The target was Carrier domain-containing protein.

Target sequence: MSDILKKLQPIFQDIFEDDELLITAESNAATVEDWDSLAHITLIFAIEQEFEIKFALGELEAMKNVGDMVELMQTKLSE

Starting nanobody, numbered sequentially rather than by an antibody scheme: DVQLVESGGGLVQPGGSLRLSCAASGRLSSDYRMGWFRQAPGKEREFIGAITLSDGGIYYAVSEKGRFTISRDNSKNTLYLQMNSLRPEDTAVYYCAAMRISRRGGYRLIIDYWGQGTLVTVSS

This is the structural model for those sequences.
Amino acid sequence: MSDILKKLQPIFQDIFEDDELLITAESNAATVEDWDSLAHITLIFAIEQEFEIKFALGELEAMKNVGDMVELMQTKLSE
Amino acid sequence: DVQLVESGGGLVQPGGSLRLSCAASGRLSSDYRMGWFRQAPGKEREFIGAITLSDGGIYYAVSEKGRFTISRDNSKNTLYLQMNSLRPEDTAVYYCAAMRISRRGGYRLIIDYWGQGTLVTVSS
């Protein structure tokens, strides 16, 4: 499990109120219960704030799963 | 203290367009996001989209299909919602909101300020 994916676990667990939730690279709104639009924006805003990064609109629209999110985050956090 | 006042609502025919405005009075720190919600009769409030005050980044709810556009005046006091191709199911009270992520007690989306709402009716 990548370092970013490890750091995302408590954020997801907190927002979805499920301490047993395990997020994988394949996780998305179809595989995670209660991942509606409000949960989604809370995740995005929390991640942007916590990691001090910004997702562009086109990047968010192209994102299909958490694996894509981690790749975007790795790119933005390089250096 | 901050007050948000929406305007621009009204009656519009299906397929029409409408531009909503939200005037903010007072100061919001740059860590806020301003955005739009709506509430149709008998339903819960639905998030539409938001703009981050610090850098102008814009986020839309996944369900929007490109019909709505959020923008903000360069003076940073007025938020807009441009609504196109309106449908009867877009009939709702539209609310402006100022929100932030709190770390207290976990990550929570906190909405500190709501406007009073502006009614949009889409009907023949």

All structures were computed, and every effect reported here rests on a prediction of the interface rather than on a measurement.

## Variant 1: positions 59, 103 and 108

Changing the binder's tyrosine 59 to valine, arginine 103 to histidine and arginine 108 to tyrosine gave looser predicted binding, so the starting nanobody remained the working design. Tyr59 had lain against the target's His40, Ile41, Ile44, Phe45 and Leu60, while Arg103 had formed a salt bridge with target Glu50, and Arg108 with target Asp14 and Glu17. The variant could not be placed reliably. Losing a broad ring or two positive charges may have been responsible.

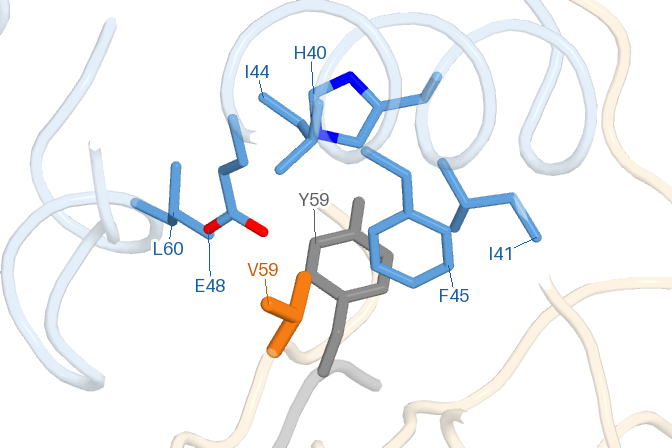
Tyrosine 59 to valine, with the old side chain in gray, the new one in orange, and target residues including Ile41, Ile44 and Phe45 in blue. Here and below, any dashes link polar atoms that lie close in one sampled model; the text counts only contacts that most of the models share.

## Variant 2: position 33

Carrying arginine 33 to tyrosine, the nanobody was predicted to be a stronger binder and became the working design. In CDR1, Arg33 had touched the target's Phe45 and paired with its Glu48, but had also sat near its positively charged Lys54. Tyr33 kept only the Phe45 contact, suggesting that an aromatic partner and relief from repulsion outweighed the salt bridge. Binder Phe37, Phe47 and Leu109 also gained contact with target Leu38, while binder Asp55 lost its packing against Lys54 but kept their salt bridge.

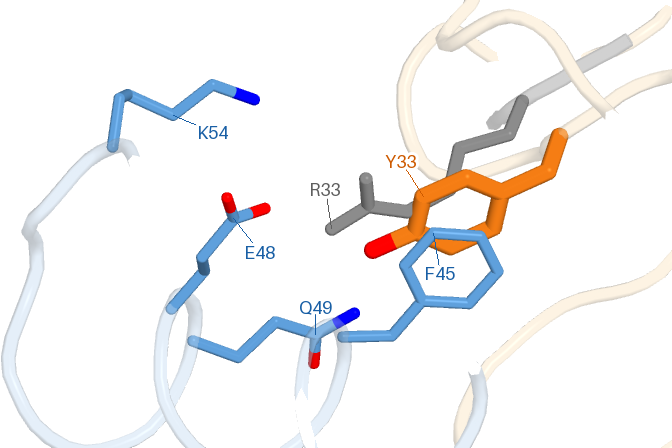
Arginine 33 to tyrosine, beside the target's Phe45, Glu48, Gln49 and Lys54.

## Variant 3: positions 33, 101 and 103

Swapping tyrosine 33 to threonine, isoleucine 101 to glutamine and arginine 103 to tyrosine left predicted affinity far lower, and the swaps were discarded. Tyr33 and Ile101 had both rested on the target's Phe45, and Arg103 had paired with its Glu50. No dependable complex emerged. Polar side chains probably made poorer partners for the Phe45 ring, although the lost charge could also have mattered.

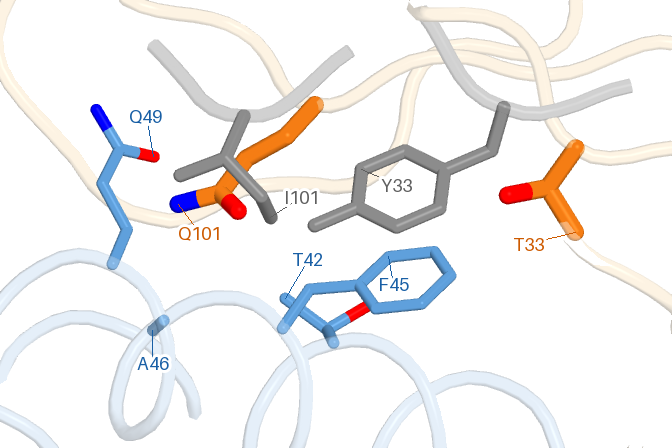
Isoleucine 101 to glutamine and tyrosine 33 to threonine, with the target's Thr42, Phe45, Ala46 and Gln49.

## Variant 4: positions 33, 55 and 107

Following swaps of tyrosine 33 to alanine, aspartate 55 to isoleucine and tyrosine 107 to tryptophan, the binder was expected to bind far less tightly and was set aside. Its position on the target was uncertain. The swaps removed a ring from beside target Phe45, the charge paired with target Lys54, and the tyrosine hydrogen-bonded to target Glu50, but this variant alone could not apportion the cost.

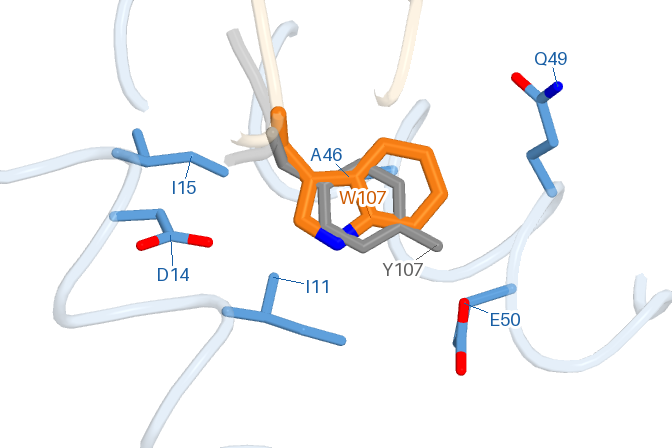
Tyrosine 107 to tryptophan, near the target's Ile11, Ile15, Ala46 and Glu50.

## Variant 5: positions 58 and 109

With isoleucine 58 changed to valine and leucine 109 to phenylalanine, modelled binding was much looser, and neither swap was kept. Ile58 had only grazed the target's Leu57, whereas Leu109 in CDR3 had fitted against its helical residues Leu38 and Thr42. A rigid ring may have been too bulky there, but no trustworthy structure was available to confirm this.

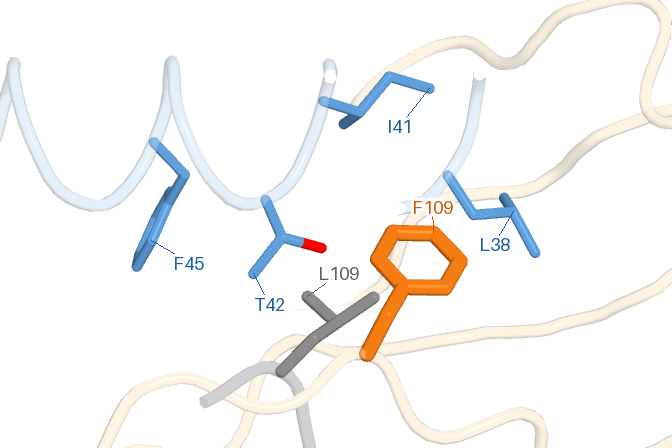
Leucine 109 to phenylalanine, with the target's Leu38, Ile41, Thr42 and Phe45.

## Variant 6: position 59

Carrying tyrosine 59 to tryptophan, the nanobody was predicted to be a far weaker binder, so tyrosine stayed. This CDR2 residue had contacted the target's Ile41, Ile44, Phe45 and Leu60 and hydrogen-bonded to its Glu48. Although the variant found no convincing placement, the loss could be assigned to a single swap. The site appeared to suit tyrosine's particular combination of ring size and hydroxyl group.

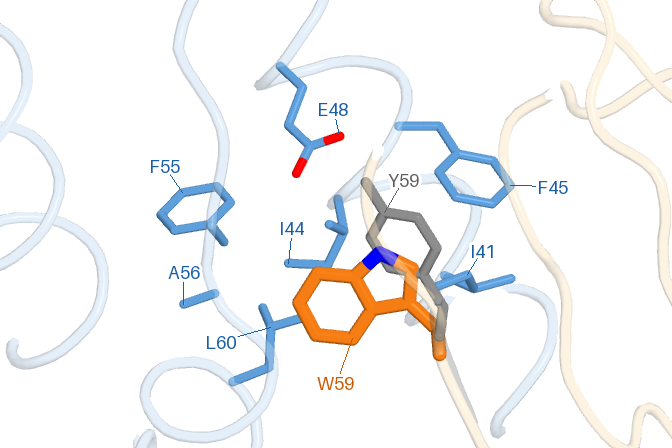
Tyrosine 59 to tryptophan, with the variant laid onto the earlier design's pose near the target's Ile41, Ile44, Phe45, Glu48 and Leu60.

## Variant 7: positions 33, 103 and 109

Changing tyrosine 33 to leucine, arginine 103 to tyrosine and leucine 109 to alanine left computed affinity much lower, and the working design stood. Leu33 and Tyr103 made no lasting contacts, giving up target Phe45 and Glu50 respectively. Ala109 still reached target Leu38 but not Thr42, and binder Tyr59 lost its packing against target Phe45 and Glu48. Gains elsewhere, including a salt bridge from binder Arg108 to target Asp14, apparently could not offset the thinner coverage around Phe45.

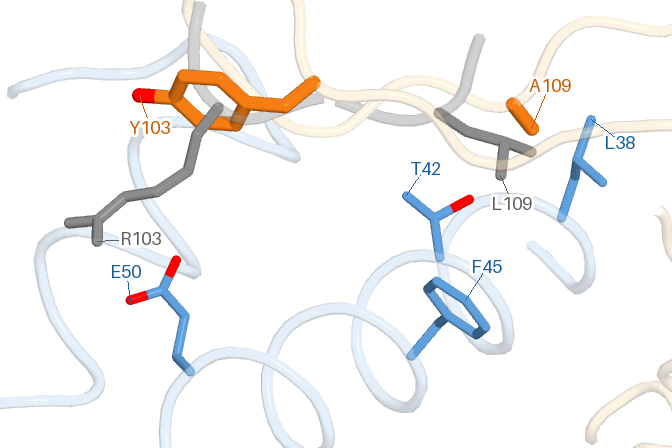
Leucine 109 to alanine and arginine 103 to tyrosine, with the target's Leu38, Thr42, Phe45 and Glu50.

## Variant 8: positions 59 and 103

After swaps of tyrosine 59 to phenylalanine and arginine 103 to asparagine, the binder was expected to hold the target far less tightly and was not retained. Phenylalanine lacked the hydroxyl for bonding to target Glu48, and asparagine lacked the charge for pairing with target Glu50. The complex could not be modelled with confidence, and either loss may have contributed.

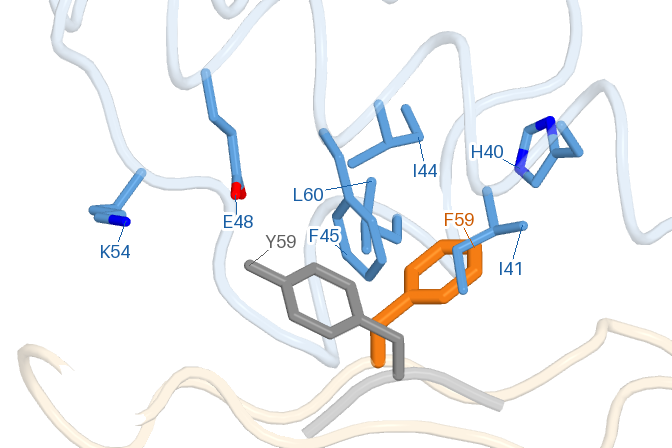
Tyrosine 59 to phenylalanine, among the target's Ile41, Ile44, Phe45, Glu48 and Leu60.

## Variant 9: position 106

With glycine 106 changed to arginine, predicted binding was much like that of the working design, which was kept. Gly106 in CDR3 had only brushed the target's Asp14. Arg106 lay against it and formed salt bridges with both it and target Asp19, but the bridge from binder Arg103 to target Glu50 disappeared. The changes may have cancelled, or the new pairs may have added little, as is common for charges exposed to water.

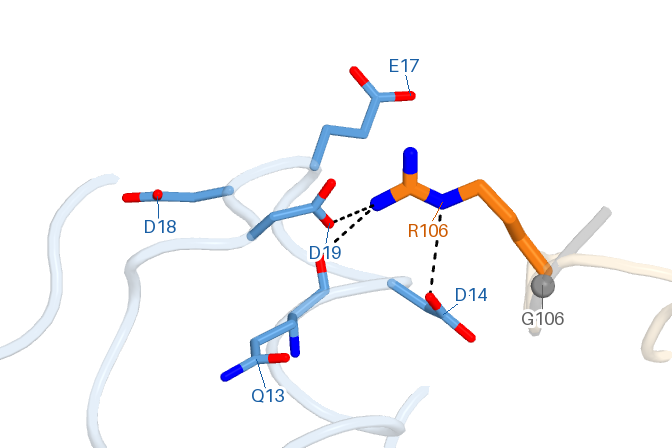
Glycine 106 to arginine, near the target's Asp14, Glu17, Asp18 and Asp19.

## Variant 10: positions 57 and 101

Carrying glycine 57 to serine and isoleucine 101 to leucine, the nanobody was predicted to bind more strongly, and both swaps entered the working design. Ser57 lightly touched target Lys54, where glycine had made no regular contact. Leu101 kept the target's Phe45 and Gln49 and added its Ala46, perhaps because branching farther from the backbone fitted the helix better. Binder Tyr59 gained a hydrogen bond to Lys54, while binder Tyr107 lost a backbone hydrogen bond to target Asp14. Neither swap could be credited alone.

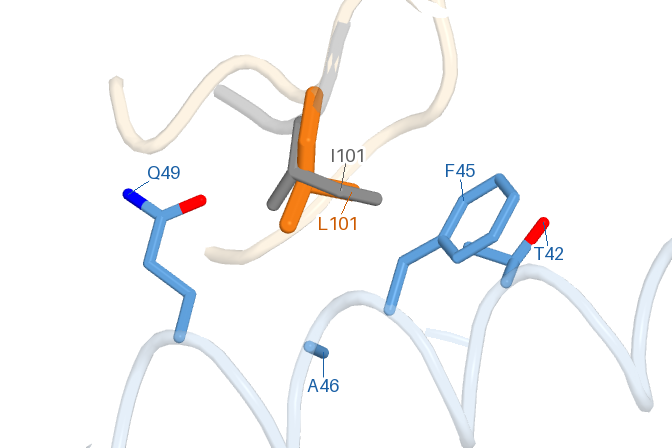
Isoleucine 101 to leucine, beside the target's Thr42, Phe45, Ala46 and Gln49.

## Variant 11: positions 58 and 107

Swapping isoleucine 58 to leucine and tyrosine 107 to tryptophan left predicted affinity about where it was, and the pair was not adopted. Leu58, like isoleucine, only skimmed target Leu57. In CDR3, Trp107 preserved contact with the target's Ile11, Ile15, Ala46 and Glu50 and added its Gln49, but lost the hydrogen bond to Glu50. Binder Val62 also parted from target His40. The larger ring may have roughly repaid these losses.

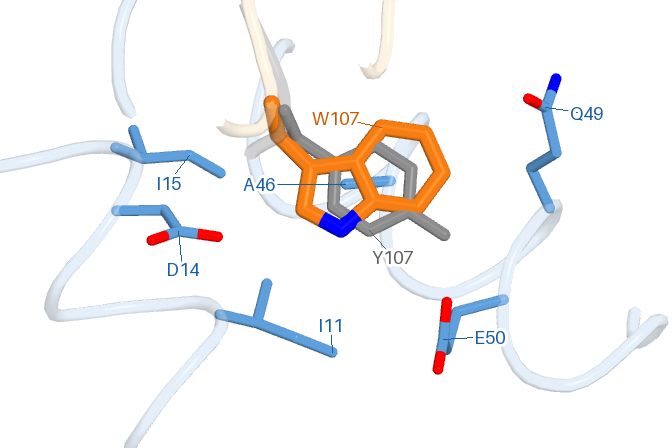
Tyrosine 107 to tryptophan, with the target's Ile11, Ile15, Ala46, Gln49 and Glu50.

## Variant 12: position 99

Following the swap of methionine 99 to phenylalanine, the binder was expected to bind less tightly, so methionine was retained. Met99 in CDR3 had made no persistent contact, whereas Phe99 reached the target's Phe45. Two backbone hydrogen bonds appeared elsewhere, but binder Glu44 came near the similarly charged target Asp36, and binder Tyr107 lost target Ile11. The added ring may have shifted the binder at the expense of its overall fit.

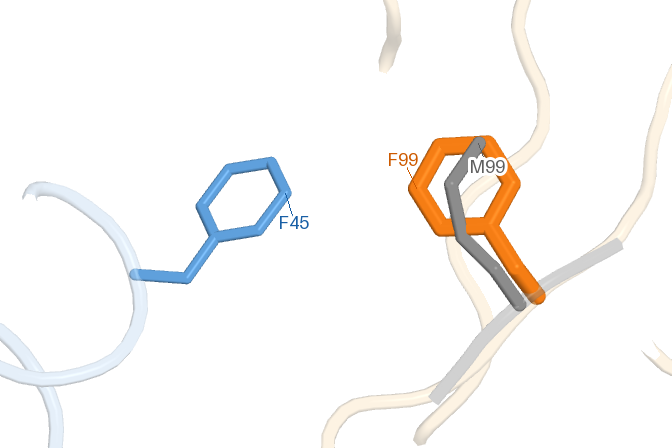
Methionine 99 to phenylalanine, beside the target's Phe45.

## Variant 13: positions 106 and 109

Changing glycine 106 to proline and leucine 109 to tyrosine gave far looser predicted binding, and both swaps were dropped. Gly106 had been in marginal contact with target Asp14, and Leu109 had rested on the target's Leu38, Thr42 and Phe45. No reliable arrangement was obtained. As in variant 5, a ring at 109 may have crowded the helix, although proline could also have distorted CDR3.

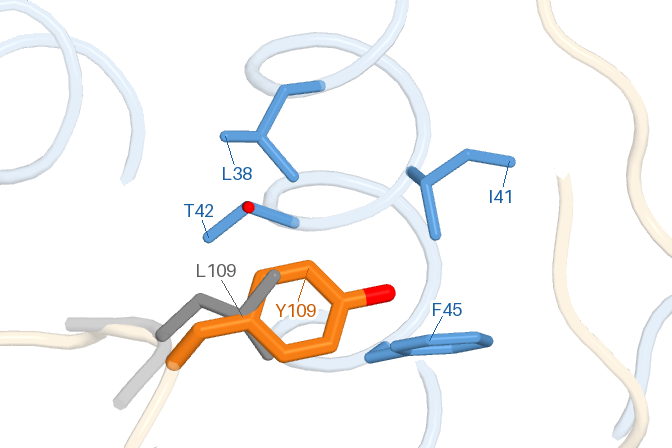
Leucine 109 to tyrosine, with the target's Leu38, Ile41, Thr42 and Phe45.

## Variant 14: positions 58, 104 and 107

Carrying isoleucine 58 to leucine, arginine 104 to glutamate and tyrosine 107 to tryptophan, the nanobody was predicted to bind about as well as the working design and did not replace it. Leu58 and Trp107 behaved as in variant 11, and binder Val62 and Leu109 lost target His40 and Leu38 respectively. Neither residue at 104 engaged the target consistently, which probably explained why reversing the charge mattered so little.

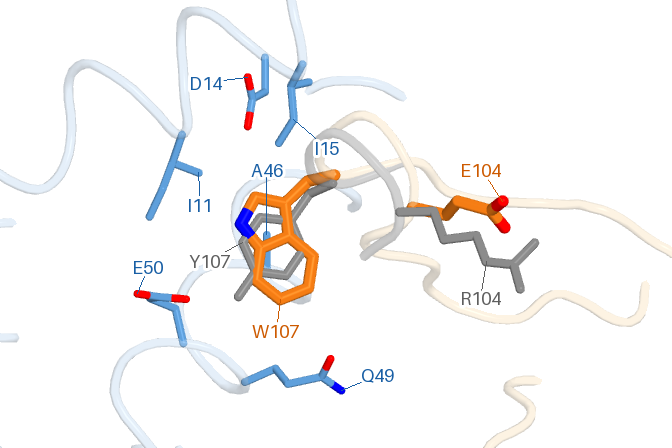
Tyrosine 107 to tryptophan and arginine 104 to glutamate, with the target's Ile11, Ile15, Gln49 and Glu50.

## Variant 15: positions 55, 57 and 103

Swapping aspartate 55 to tryptophan, serine 57 to aspartate and arginine 103 to serine left modelled affinity lower, and the variant was rejected. Trp55 found no stable partner, and Asp57 took over the salt bridge to target Lys54, while binder Tyr59 lost its hydrogen bond to that lysine. Arg103 had lain against target Gln49 in this working design, but serine scarcely reached it. Relocating the acid, even with new bonds to target Asp14 elsewhere, seemed insufficient compensation.

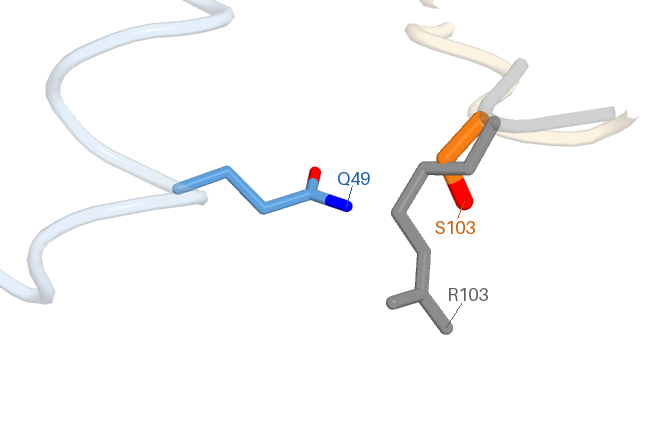
Arginine 103 to serine, beside the target's Gln49.

## Variant 16: positions 33, 55 and 58

After swaps of tyrosine 33 to histidine, aspartate 55 to tyrosine and isoleucine 58 to alanine, the binder was expected to bind much less tightly, and none was kept. His33 still met target Phe45, and Ala58 still grazed target Leu57. Tyr55 leaned on target Lys54 without replacing the salt bridge, and binder Tyr59 lost its hydrogen bond there. Depriving the lysine of both polar partners was one plausible cost, alongside lost packing at target His40 and Glu50.

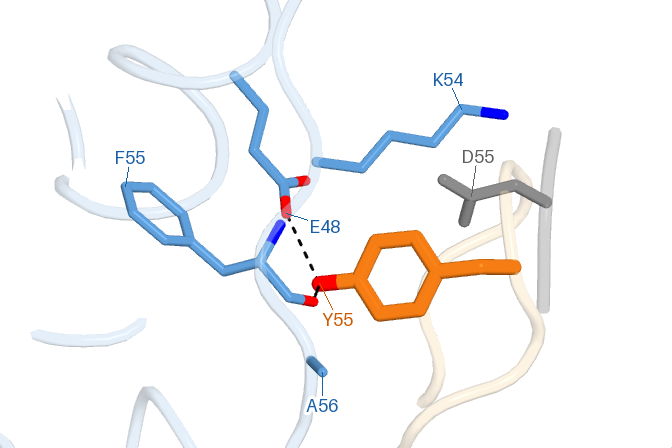
Aspartate 55 to tyrosine, with the old binder laid onto the new pose near the target's Glu48, Lys54, Phe55 and Ala56.

## Variant 17: positions 52, 58 and 107

With threonine 52 changed to serine, isoleucine 58 to leucine and tyrosine 107 to tryptophan, predicted binding was tighter, and this became the working design. Leu58 again skimmed target Leu57, and Trp107 again traded the hydrogen bond to target Glu50 for contact with target Gln49. Only Ser52 distinguished this sequence from variant 11, so it appeared to make the difference in this background. The contacts did not explain why: Thr52 in CDR2 had brushed target Lys54, and serine made no lasting contact.

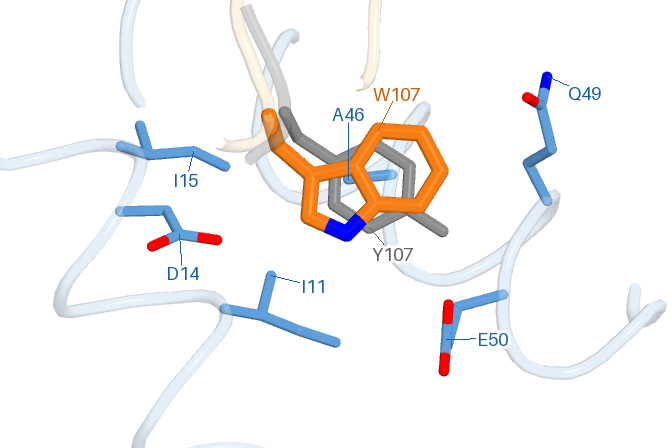
Tyrosine 107 to tryptophan, among the target's Ile11, Ile15, Ala46, Gln49 and Glu50.

## Variant 18: positions 31 and 54

Changing the binder's aspartate 31 to glycine and serine 54 to arginine left predicted affinity essentially where it was, and the swaps were not carried forward. Neither position, in CDR1 and CDR2 respectively, held on to the target before or after, which probably accounted for their tolerance. Binder Lys65 lost contact with target Glu61 at no evident cost.

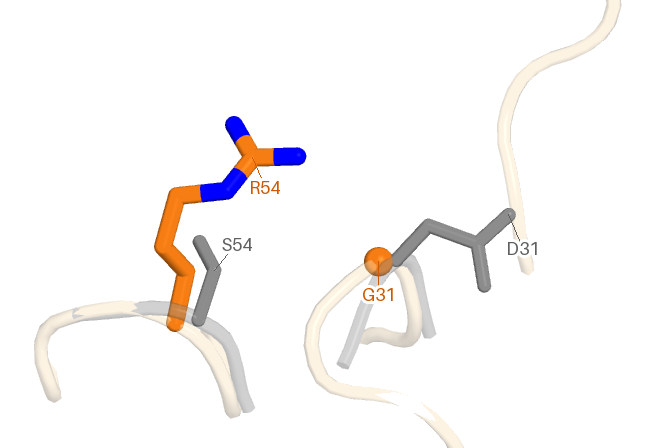
Serine 54 to arginine and aspartate 31 to glycine, with no target residue near enough to be drawn.

## The final design and the target's preferences

The best design overall was variant 17, predicted to bind far more tightly than the starting nanobody through a confidently modelled interface. It carried arginine 33 to tyrosine, threonine 52 to serine, glycine 57 to serine, isoleucine 58 to leucine, isoleucine 101 to leucine and tyrosine 107 to tryptophan.

Final sequence: DVQLVESGGGLVQPGGSLRLSCAASGRLSSDYYMGWFRQAPGKEREFIGAISLSDGSLYYAVSEKGRFTISRDNSKNTLYLQMNSLRPEDTAVYYCAAMRLSRRGGWRLIIDYWGQGTLVTVSS

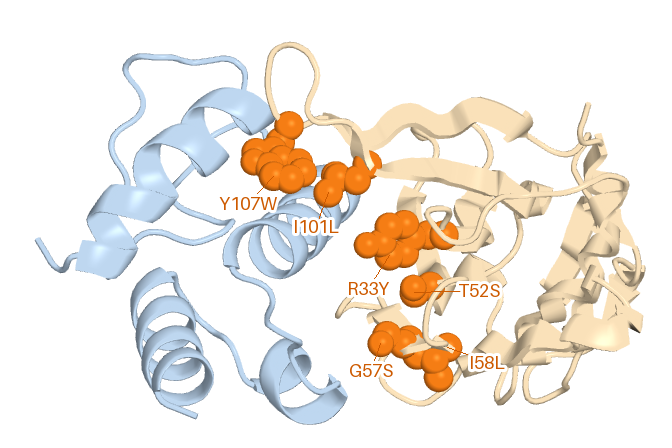
The whole final complex, with the target in pale blue, the binder in pale orange and the side chains that differ from the start as orange spheres.

The predictions favored a close, largely hydrophobic fit around the target's Phe45, supplied by tyrosine at binder positions 33 and 59 and leucine at 101 and 109. Tyr59 combined broad packing with hydrogen bonds to target Glu48 and Lys54. The binder's framework residues Phe37 and Phe47 covered target Leu38, while a large aromatic at 107, either tyrosine or tryptophan, spanned target Ile11, Ile15 and Ala46. Around this core, the preferred design matched charges, with binder Asp55 facing target Lys54 and binder Arg103 facing target Glu50, and carried small serines at 52 and 57.

The predictions disfavored arginine at 33, tryptophan at 59 and phenylalanine at 99, each tested alone. Combined swaps argued, less decisively, against other replacements of Tyr33 or Tyr59, glutamine at 101, a ring or alanine at 109, and removal of the charges at 55 and 103. Extra salt bridges from 106 and charge changes at binder positions 31, 54 and 104 brought no clear predicted gain.